Scientist: This site on a J domain-containing protein mixes charged side chains with exposed hydrophobic ones across helices and loops. How can an antibody Fv cover the greasy patches without burying charges unpaired?

The target is: MVKYTVKGHQIEGKVTKAGYERKAVIFANNIVEELKKVGVSRHQIDIKTNILGNKNYPATIEFWGGGHYLRFSYAMTKRFIDNLYIISKVIEIEVKEVTDGTKNLHDFFHIFAEDGNRREIAKDLIQAKKDLGLKEDETDVDVIDKTYKALARKAHPDLGGSLEEFQKVNKAHKLIKKHMGL

The starting Fv is: VH: QVQLVQSGAEVKKPGSSVKVSCKASGGSVGIAYVGWVRQAPGQGLEWVGSVLPILGDTNYARKFQGRVTITADKSSNIAYMELTSLRFEDTAVYYCARFGFDLNLLGLEPLGESSLVWGQGTTVTVSS VL: QSALTQPPSASGSPGQSVTISCTGTYNDDGKLNNVSWYQQHAGKVPKLMIFEVNKRPSGVPDRFSGSKSGNTASLTVSGLQAEDEADYYCSSFPLDIDEDVFGGGTKLTVL

The two are predicted to dock like this:
Amino acid sequence: MVKYTVKGHQIEGKVTKAGYERKAVIFANNIVEELKKVGVSRHQIDIKTNILGNKNYPATIEFWGGGHYLRFSYAMTKRFIDNLYIISKVIEIEVKEVTDGTKNLHDFFHIFAEDGNRREIAKDLIQAKKDLGLKEDETDVDVIDKTYKALARKAHPDLGGSLEEFQKVNKAHKLIKKHMGL
Amino acid sequence: QVQLVQSGAEVKKPGSSVKVSCKASGGSVGIAYVGWVRQAPGQGLEWVGSVLPILGDTNYARKFQGRVTITADKSSNIAYMELTSLRFEDTAVYYCARFGFDLNLLGLEPLGESSLVWGQGTTVTVSS
Amino acid sequence: QSALTQPPSASGSPGQSVTISCTGTYNDDGKLNNVSWYQQHAGKVPKLMIFEVNKRPSGVPDRFSGSKSGNTASLTVSGLQAEDEADYYCSSFPLDIDEDVFGGGTKLTVL
């Protein structure tokens, strides 16, 4: 039984078989349900994946809370799904401390602020607009959404597009929408 | 729309093997969870196993562990289930199913309504 | 080993509501993760009616609804119609065993 120390918590690793899609849904829904208890709604949460054939990809969540973008990334196991499990357990423990009254909400959000970087966010936003073929100063939501939908349709794997291109387009659109508070 | 067409019925002897194919059209097996479910005559649904080809991820029910191999060929868009050391109890209709993703969870945008799609079923009869 | 327990049968008159239960056993971890409900008419392939506890695929009437409380999930069919007569299966993914599990099925009869 392998144990991990993550954000001051000892998390018992679970030896998991395959079943990636089922577990990804379960763990993601658990994260969403826990974050709802501290006032973070589903549309304020993004569970990032980089799934192009790499089981070792880190698991990353981003969410809006306490007036900031917050991020929790974990990559110390070999598989995305095990990393996502560990994130879900840390969130569960931290949320329980808030609901039990042993931790206030400010301290809860502070734990995740360490991954934030305003300069990197600005660079990512510029790149996201470039990835959609938008001008850097484009702010019209309807233009952004219409451009995104056209690109996503052409890149969709079920229509013969590239999964890599589809992920790039989706990631860009999500980042732009979050920056705009949408 | 995604459609799944399975190979035809098989009659097999105990101890032999069967390989059922499941060809997809209107969608890719490469990015989808393709599951296999069986139903013996007069009985309920039973999980056999699955594959998620993009990650090389397979999951076999313990009942079939060691006797089943589930694969997918992205270039031909065909998924396969092979069951070896056949027993009389393996007589059943075998269904393939393409499971939808939560594409936002995986960073994919849904093309529209993604849903579970079943093949028509393949009857495998094990008799001496 | 783990199982999902469903009543073997259920019945109702046209226009009524019927609820079918699906309970995780004590010998499972008792958790009902990723609950789905399938409808199967005699001789037909199964059809997904509910996924992720309470979500309906497109084309499934809103008179079909799902819920969960503890280790018990429920499928409710309101405004019961003759065409609802079928076998209904729940499914879940218990994390302790890492595989899909189907309930034994419930035969719904419309009286």
């Amino acid at each position: 039984m392998v144990k991990y120390t993550v954000k001051g918590h000892q998390i018992e690793g679970k030896v998991t078989k395959a079943g990636y899609e089922r577990k990804a849904v379960i763990f993601a829904n658990n994260i969403v349900e826990e974050l709802k208890k501290v006032g973070v709604s589903r549309h304020q949460i993004d569970i990032k994946t980089n799934i192009l054939g790499n089981k070792n990809y880190p698991a990353t969540i981003e969410f809006w809370g306490g007036g900031h973008y917050l991020r929790f990334s974990y990559a110390m196991t070999k598989r995305f799904i095990d990393n996502l499990y560990i994130i879900s357990k840390v969130i569960e423990i931290e949320v329980k401390e808030v609901t039990d009254g042993t931790k206030n909400l400010h301290d809860f959000f502070h734990i995740f602020a360490e991954d934030g970087n305003r300069r990197e966010i600005a660079k990512d936003l510029i790149q996201a607009k470039k990835d959609l073929g938008l001008k850097e100063d484009e702010t019209d939501v309807d233009v952004i959404d219409k451009t995104y939908k056209a690109l996503a349709r052409k890149a969709h794997p079920d229509l013969g597009g590239s999964l890599e291109e589809f992920q790039k387009v989706n990631k860009a659109h999500k980042l732009i929408k979050k920056h705009m508070g949408l | 729309q995604v459609q799944l067409v399975q190979s035809g019925a098989e009659v097999k002897k105990p101890g032999s093997s069967v390989k059922v194919s499941c060809k997809a059209s209107g969608g890719s097996v490469g990015i989808a969870y393709v599951g296999w479910v069986r139903q013996a005559p007069g009985q309920g649904l039973e999980w056999v196993g699955s594959v998620l080809p993009i990650l090389g991820d397979t999951n076999y029910a313990r009942k079939f562990q060691g006797r089943v191999t589930i694969t997918a060929d992205k270039s031909s868009n065909i998924a396969y289930m092979e069951l070896t050391s056949l027993r009389f109890e393996d007589t059943a209709v075998y269904y393939c199913a393409r499971f939808g993703f939560d594409l936002n969870l995986l960073g994919l945008e849904p093309l529209g309504e993604s849903s579970l799609v079943w093949g028509q079923g393949t009857t495998v009869t094990v008799s001496s | 080993q783990s199982a999902l327990t469903q009543p073997p049968s259920a019945s109702g008159s046209p226009g009524q509501s019927v609820t079918i239960s699906c309970t995780g056993t004590y010998n499972d971890d008792g958790k009902l993760n990723n609950v789905s409900w399938y409808q199967q008419h005699a001789g037909k392939v199964p059809k997904l009616m509910i996924f992720e506890v309470n979500k309906r695929p497109s084309g499934v009437p809103d008179r079909f609804s799902g819920s969960k409380s503890g280790n018990t999930a429920s499928l409710t069919v309101s405004g019961l119609q003759a065409e609802d007569e079928a076998d209904y299966y729940c499914s879940s993914f218990p994390l302790d065993i890492d595989e899909d599990v189907f309930g034994g099925g419930t035969k719904l009869t419309v009286l």

Colleague: The structures and binding effects we discuss are computed, and experiments might disagree. Numbering runs sequentially along each chain. Each round alters the best design so far, the parent.

Scientist: What comes of heavy-chain E109G with light-chain F93Y?

Colleague: The pair is predicted to be tolerated, without gain, so the parent stays. Light-chain Tyr93 keeps an aromatic ring against target Arg22, Lys23 and Ile26. Heavy-chain Gly109 gives up packing against target Tyr148 and Asn170, perhaps offset by a new salt bridge from heavy-chain Asp102 to target Arg42.

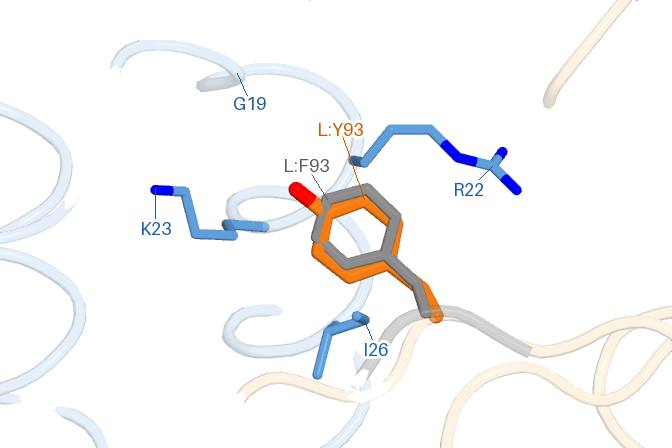
Light-chain F93Y, old side chain gray and new orange, with target Arg22, Lys23 and Ile26 in blue. These views use one predicted model apiece and draw its polar contacts as dashes; the discussion ignores those that don't recur across predictions.

Scientist: And light-chain N34R/D100N?

Colleague: Predicted affinity falls sharply. In the parent, light-chain Asn34 touches target Ile26, and light-chain Asp100 pairs with target Arg22. The variant cannot be placed reliably, but adding positive charge and removing negative charge near that arginine plausibly causes repulsion.

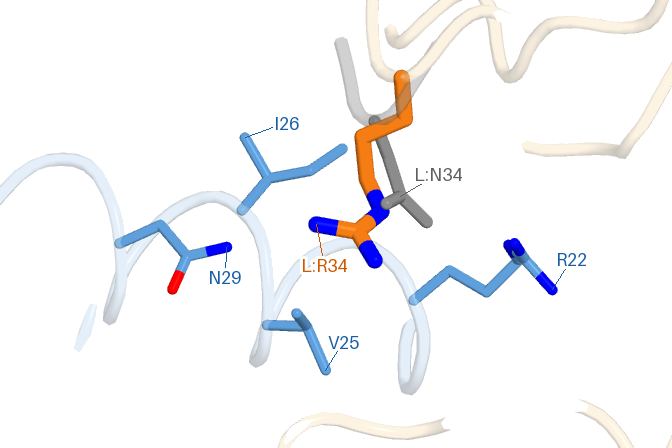
Light-chain N34R near target Arg22, Val25, Ile26 and Asn29.

Scientist: What about heavy-chain S28T/L52F?

Colleague: It is expected to enhance affinity and becomes the parent. Both old residues only grazed the target. Now heavy-chain Thr28 makes a backbone hydrogen bond with target Asp158, and the larger heavy-chain Phe52 rests against target Glu21 and Ile51. Either change could be responsible.

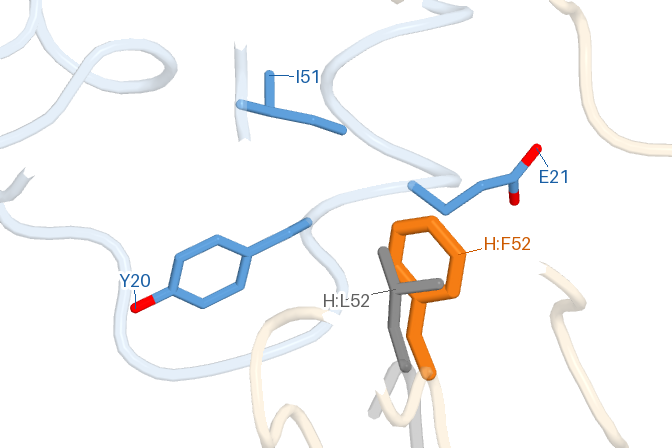
Heavy-chain L52F with target Tyr20, Glu21 and Ile51.

Scientist: Heavy-chain T58N with light-chain F93V?

Colleague: That scores far below the parent, with no dependable binding geometry. Heavy-chain Thr58 hardly reached target Ala18, whereas light-chain Phe93 covered target Arg22, Lys23 and Ile26, so replacing the ring with a short valine is the likelier cause.

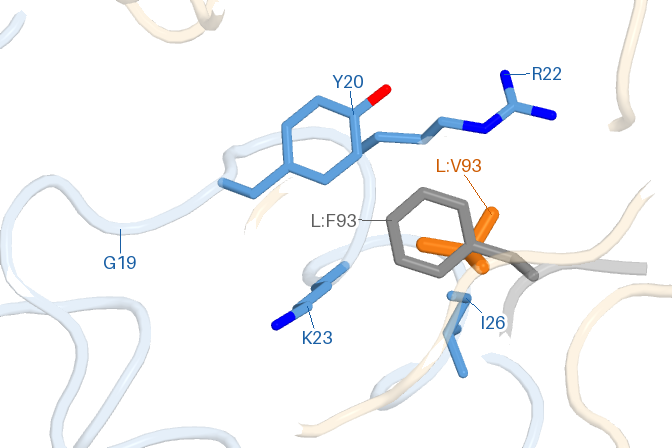
Light-chain F93V beside target Arg22, Lys23 and Ile26.

Scientist: How does heavy-chain L106I fare with light-chain E52D/D98A?

Colleague: It is predicted to be very damaging. In the parent, heavy-chain Leu106 contacts target Thr49 and Ile51, light-chain Glu52 hydrogen-bonds to target Asn29, and light-chain Asp98 pairs with target Lys23. Alanine cannot keep that salt bridge, and aspartate may fall short, but the new arrangement is too uncertain to tell.

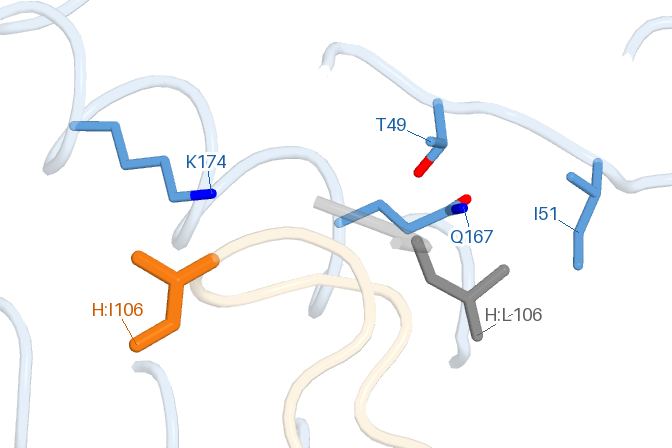
Heavy-chain L106I, overlaid on the parent's pose, near target Thr49 and Ile51.

Scientist: And heavy-chain Y33N/S114F with light-chain N34L?

Colleague: Predicted affinity rises, and all three carry forward. Heavy-chain Asn33 replaces tyrosine's packing with a hydrogen bond to target Glu21. Light-chain Leu34 reaches beyond target Ile26 to Val25 and Arg22, plausibly suiting that greasy patch. Heavy-chain position 114 has no persistent contact before or after. No change is isolated for credit.

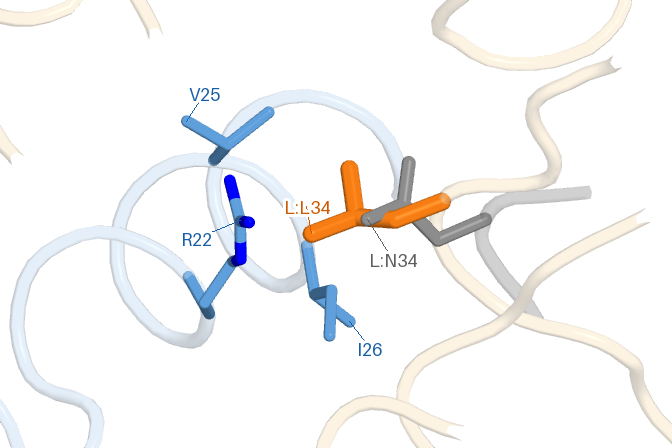
Light-chain N34L with target Arg22, Val25 and Ile26.

Scientist: What does heavy-chain E109P do alongside light-chain N33Y?

Colleague: It scores level with the parent, which stays. Unlike the glutamate, heavy-chain Pro109 nestles among target His156, Pro157, Leu163 and Phe166, but its loop neighbours lose contacts, possibly cancelling any benefit. Light-chain position 33 touches target Ile26 either way.

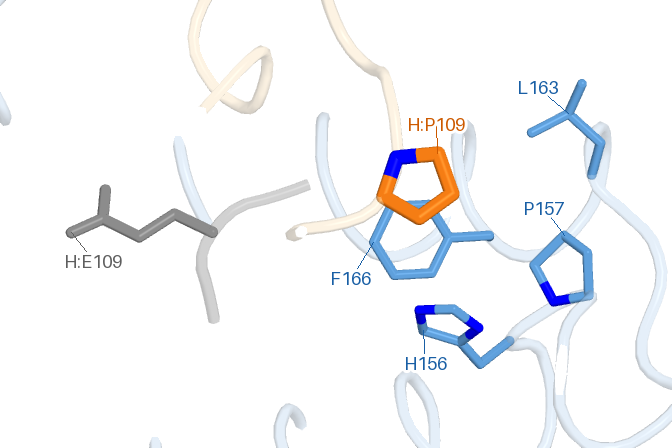
Heavy-chain E109P, with the parent overlaid on the new pose, among target His156, Pro157, Leu163 and Phe166.

Scientist: Heavy-chain D57W/L108M?

Colleague: This is expected to reduce affinity. Heavy-chain Trp57 still lies against target Tyr20 but loses aspartate's hydrogen bonds to the target backbone at Gly19 and Tyr20. Heavy-chain Met108 loses leucine's packing with target Leu163 and Phe166. Either loss could matter.

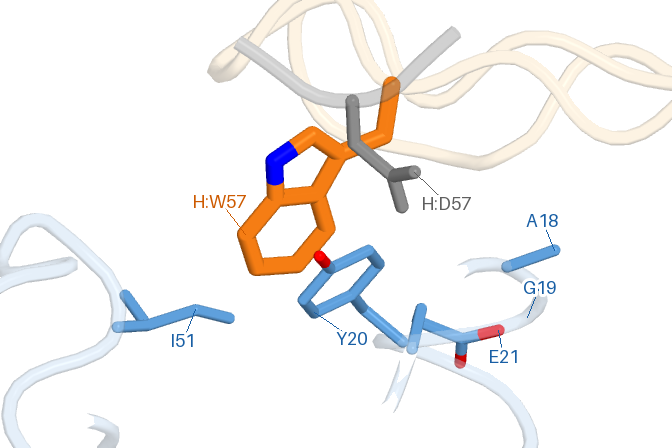
Heavy-chain D57W near target Gly19 and Tyr20.

Scientist: What about heavy-chain I31P with light-chain D100N?

Colleague: The combination is predicted to be harmful. Heavy-chain Pro31 loses touch with target Pro157, neutral light-chain Asn100 forfeits the salt bridge to target Arg22, and the antibody shifts. Both rounds containing D100N suggest that the charge matters, though neither isolates it.

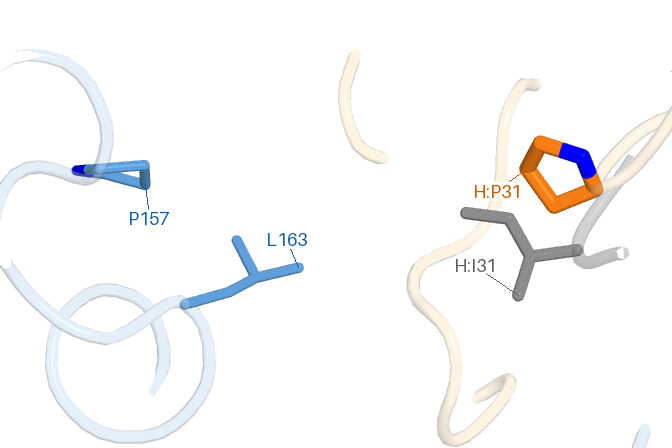
Heavy-chain I31P with target Pro157 and Leu163.

Scientist: And heavy-chain L55F with light-chain L34F?

Colleague: Predicted affinity falls steeply. Heavy-chain Phe55 trades target Ile51 for Tyr20 and Glu21. Light-chain Phe34 keeps leucine's partners, yet light-chain Glu52 loses target Asn29 and light-chain Phe93 loses target Ile26. The extra bulk may be crowding its neighbours.

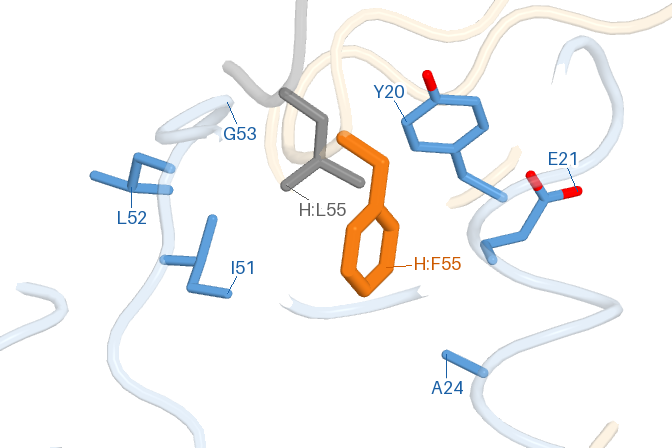
Heavy-chain L55F beside target Tyr20, Glu21 and Ile51.

Scientist: How about heavy-chain L108G with light-chain D100E?

Colleague: That is predicted to be harmless, though it is not kept. Light-chain Glu100 preserves the salt bridge to target Arg22, suggesting that charge counts more than length. Heavy-chain Gly108 abandons target Leu163 and Phe166, while new backbone hydrogen bonds elsewhere in its loop may compensate.

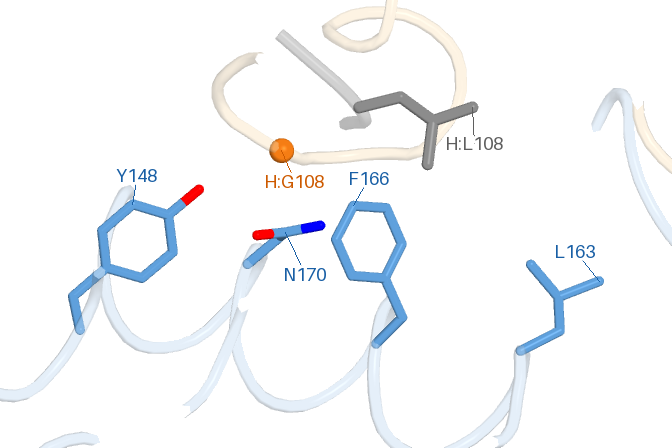
Heavy-chain L108G with target Tyr148, Leu163, Phe166 and Asn170.

Scientist: Heavy-chain L55F/D57Y?

Colleague: It scores below the parent. Heavy-chain Phe55 keeps target Ile51 and adds Tyr20 and Glu21, while heavy-chain Tyr57 bonds to the target backbone at Tyr20 and Glu21, leaving Gly19. Heavy-chain Pro110 also loses its packing. The contacts give no clear explanation, though compact aspartate may fit that backbone better.

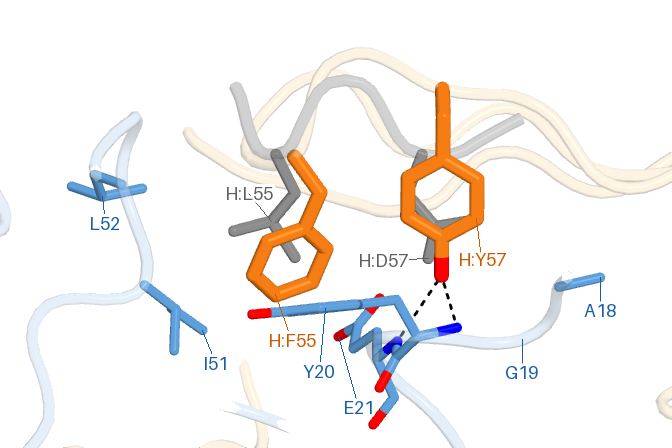
Heavy-chain L55F/D57Y near target Gly19, Tyr20, Glu21 and Ile51.

Scientist: What happens with heavy-chain G107L/L108W?

Colleague: Predicted affinity is about unchanged, and the parent stands. Heavy-chain Leu107 loses glycine's backbone hydrogen bond to target Asn170. Heavy-chain Trp108 leaves target Leu163 and Phe166 for Arg42 and Ile47. This loop seems able to settle in several comparable ways.

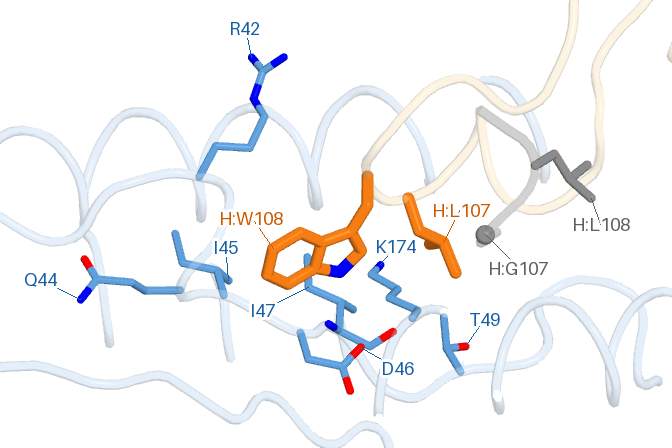
Heavy-chain G107L/L108W, with the parent overlaid on the new pose, near target Arg42, Ile47 and Thr49.

Scientist: And heavy-chain T28F with light-chain F93M?

Colleague: This is expected to reduce affinity greatly. Heavy-chain Phe28 gains packing against target Asp158, but light-chain Met93 retains only target Arg22, losing Lys23 and Ile26. A flexible chain probably cannot replace the ring's broad face, although putting phenylalanine beside an acid could also cost something.

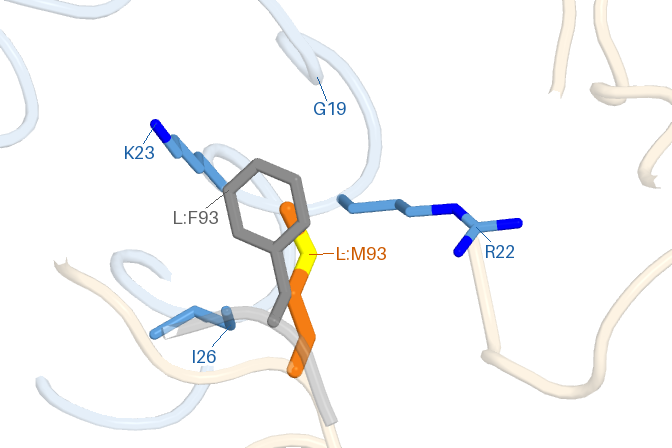
Light-chain F93M with target Arg22, Lys23 and Ile26.

Scientist: Heavy-chain G26K with light-chain L95Y?

Colleague: The pair is predicted to be damaging. Heavy-chain Lys26 loses glycine's faint contact with target Asp158. Light-chain Tyr95 keeps target Lys23, Ile26 and Phe27 and adds Lys14. Those local contacts explain little; losses at heavy-chain Asp57, Gly107 and Pro110 may contribute.

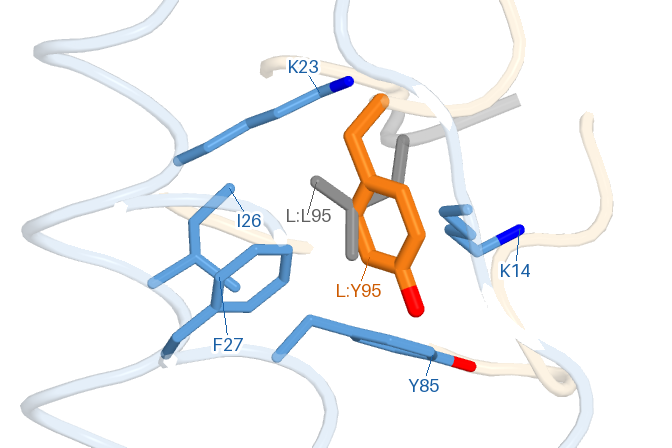
Light-chain L95Y beside target Lys14, Lys23, Ile26 and Phe27.

Scientist: What about heavy-chain E109P/E113S?

Colleague: It is predicted to be advantageous and is kept. Neither glutamate held a lasting contact, nor does the serine. Heavy-chain Pro109 sits against target His156, Pro157, Leu163 and Phe166, while heavy-chain Gly107 switches its hydrogen bond from target Asn170 to Gln167. The same proline brought no gain with light-chain N33Y, so its accompanying change apparently matters. Removing another acid might ease repulsion from target Asp158.

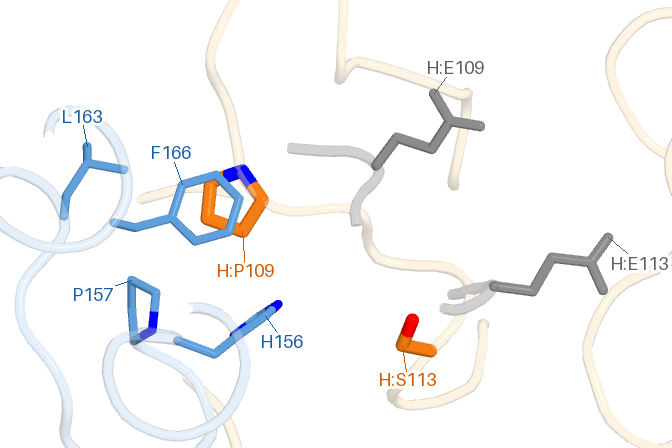
Heavy-chain E109P/E113S, with the parent overlaid on the new pose, and target His156, Pro157, Leu163 and Phe166.

Scientist: Which design is best overall?

Colleague: The one combining heavy-chain S28T/Y33N/L52F/E109P/E113S/S114F with light-chain N34L. It scores far above the start, and its interface is predicted with moderate confidence.

Its sequence is: VH: QVQLVQSGAEVKKPGSSVKVSCKASGGTVGIANVGWVRQAPGQGLEWVGSVFPILGDTNYARKFQGRVTITADKSSNIAYMELTSLRFEDTAVYYCARFGFDLNLLGLPPLGSFSLVWGQGTTVTVSS VL: QSALTQPPSASGSPGQSVTISCTGTYNDDGKLNLVSWYQQHAGKVPKLMIFEVNKRPSGVPDRFSGSKSGNTASLTVSGLQAEDEADYYCSSFPLDIDEDVFGGGTKLTVL

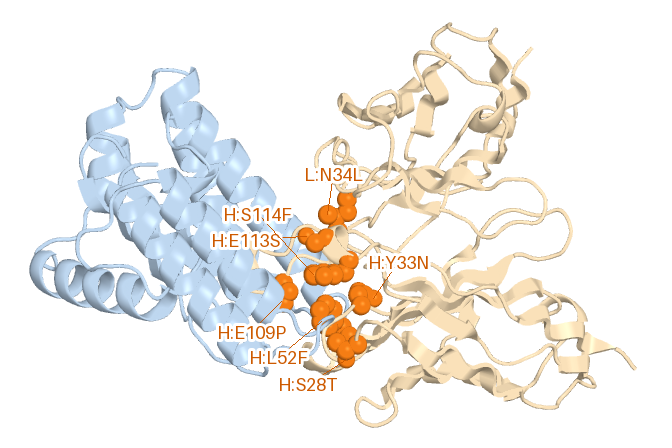
The final complex, with the target pale blue, the binder pale orange and changed side chains as orange spheres.

Scientist: So what does this target want from a binder?

Colleague: Changes came in groups, so individual preferences are inferences. On the light chain, the predictions favor an aromatic ring at 93 and leucine at 34 over target Arg22 and Ile26, with an acid at 100 to pair with that arginine.

On the heavy chain, they favor Asp57 against the target's Gly19 and Tyr20 backbone, and a hydrogen-bonding Asn33 and aromatic Phe52 around target Glu21. In the final model, heavy-chain Thr28 hydrogen-bonds to target Asp158, while nonpolar heavy-chain Pro109 and Phe114 cover the patch around target His156. Heavy-chain positions 107 and 108 appear more permissive.

The predictions argue against neutralizing light-chain 100, removing the ring at light-chain 93, putting arginine or phenylalanine at light-chain 34, and placing bulky aromatics at heavy-chain 55 or 57.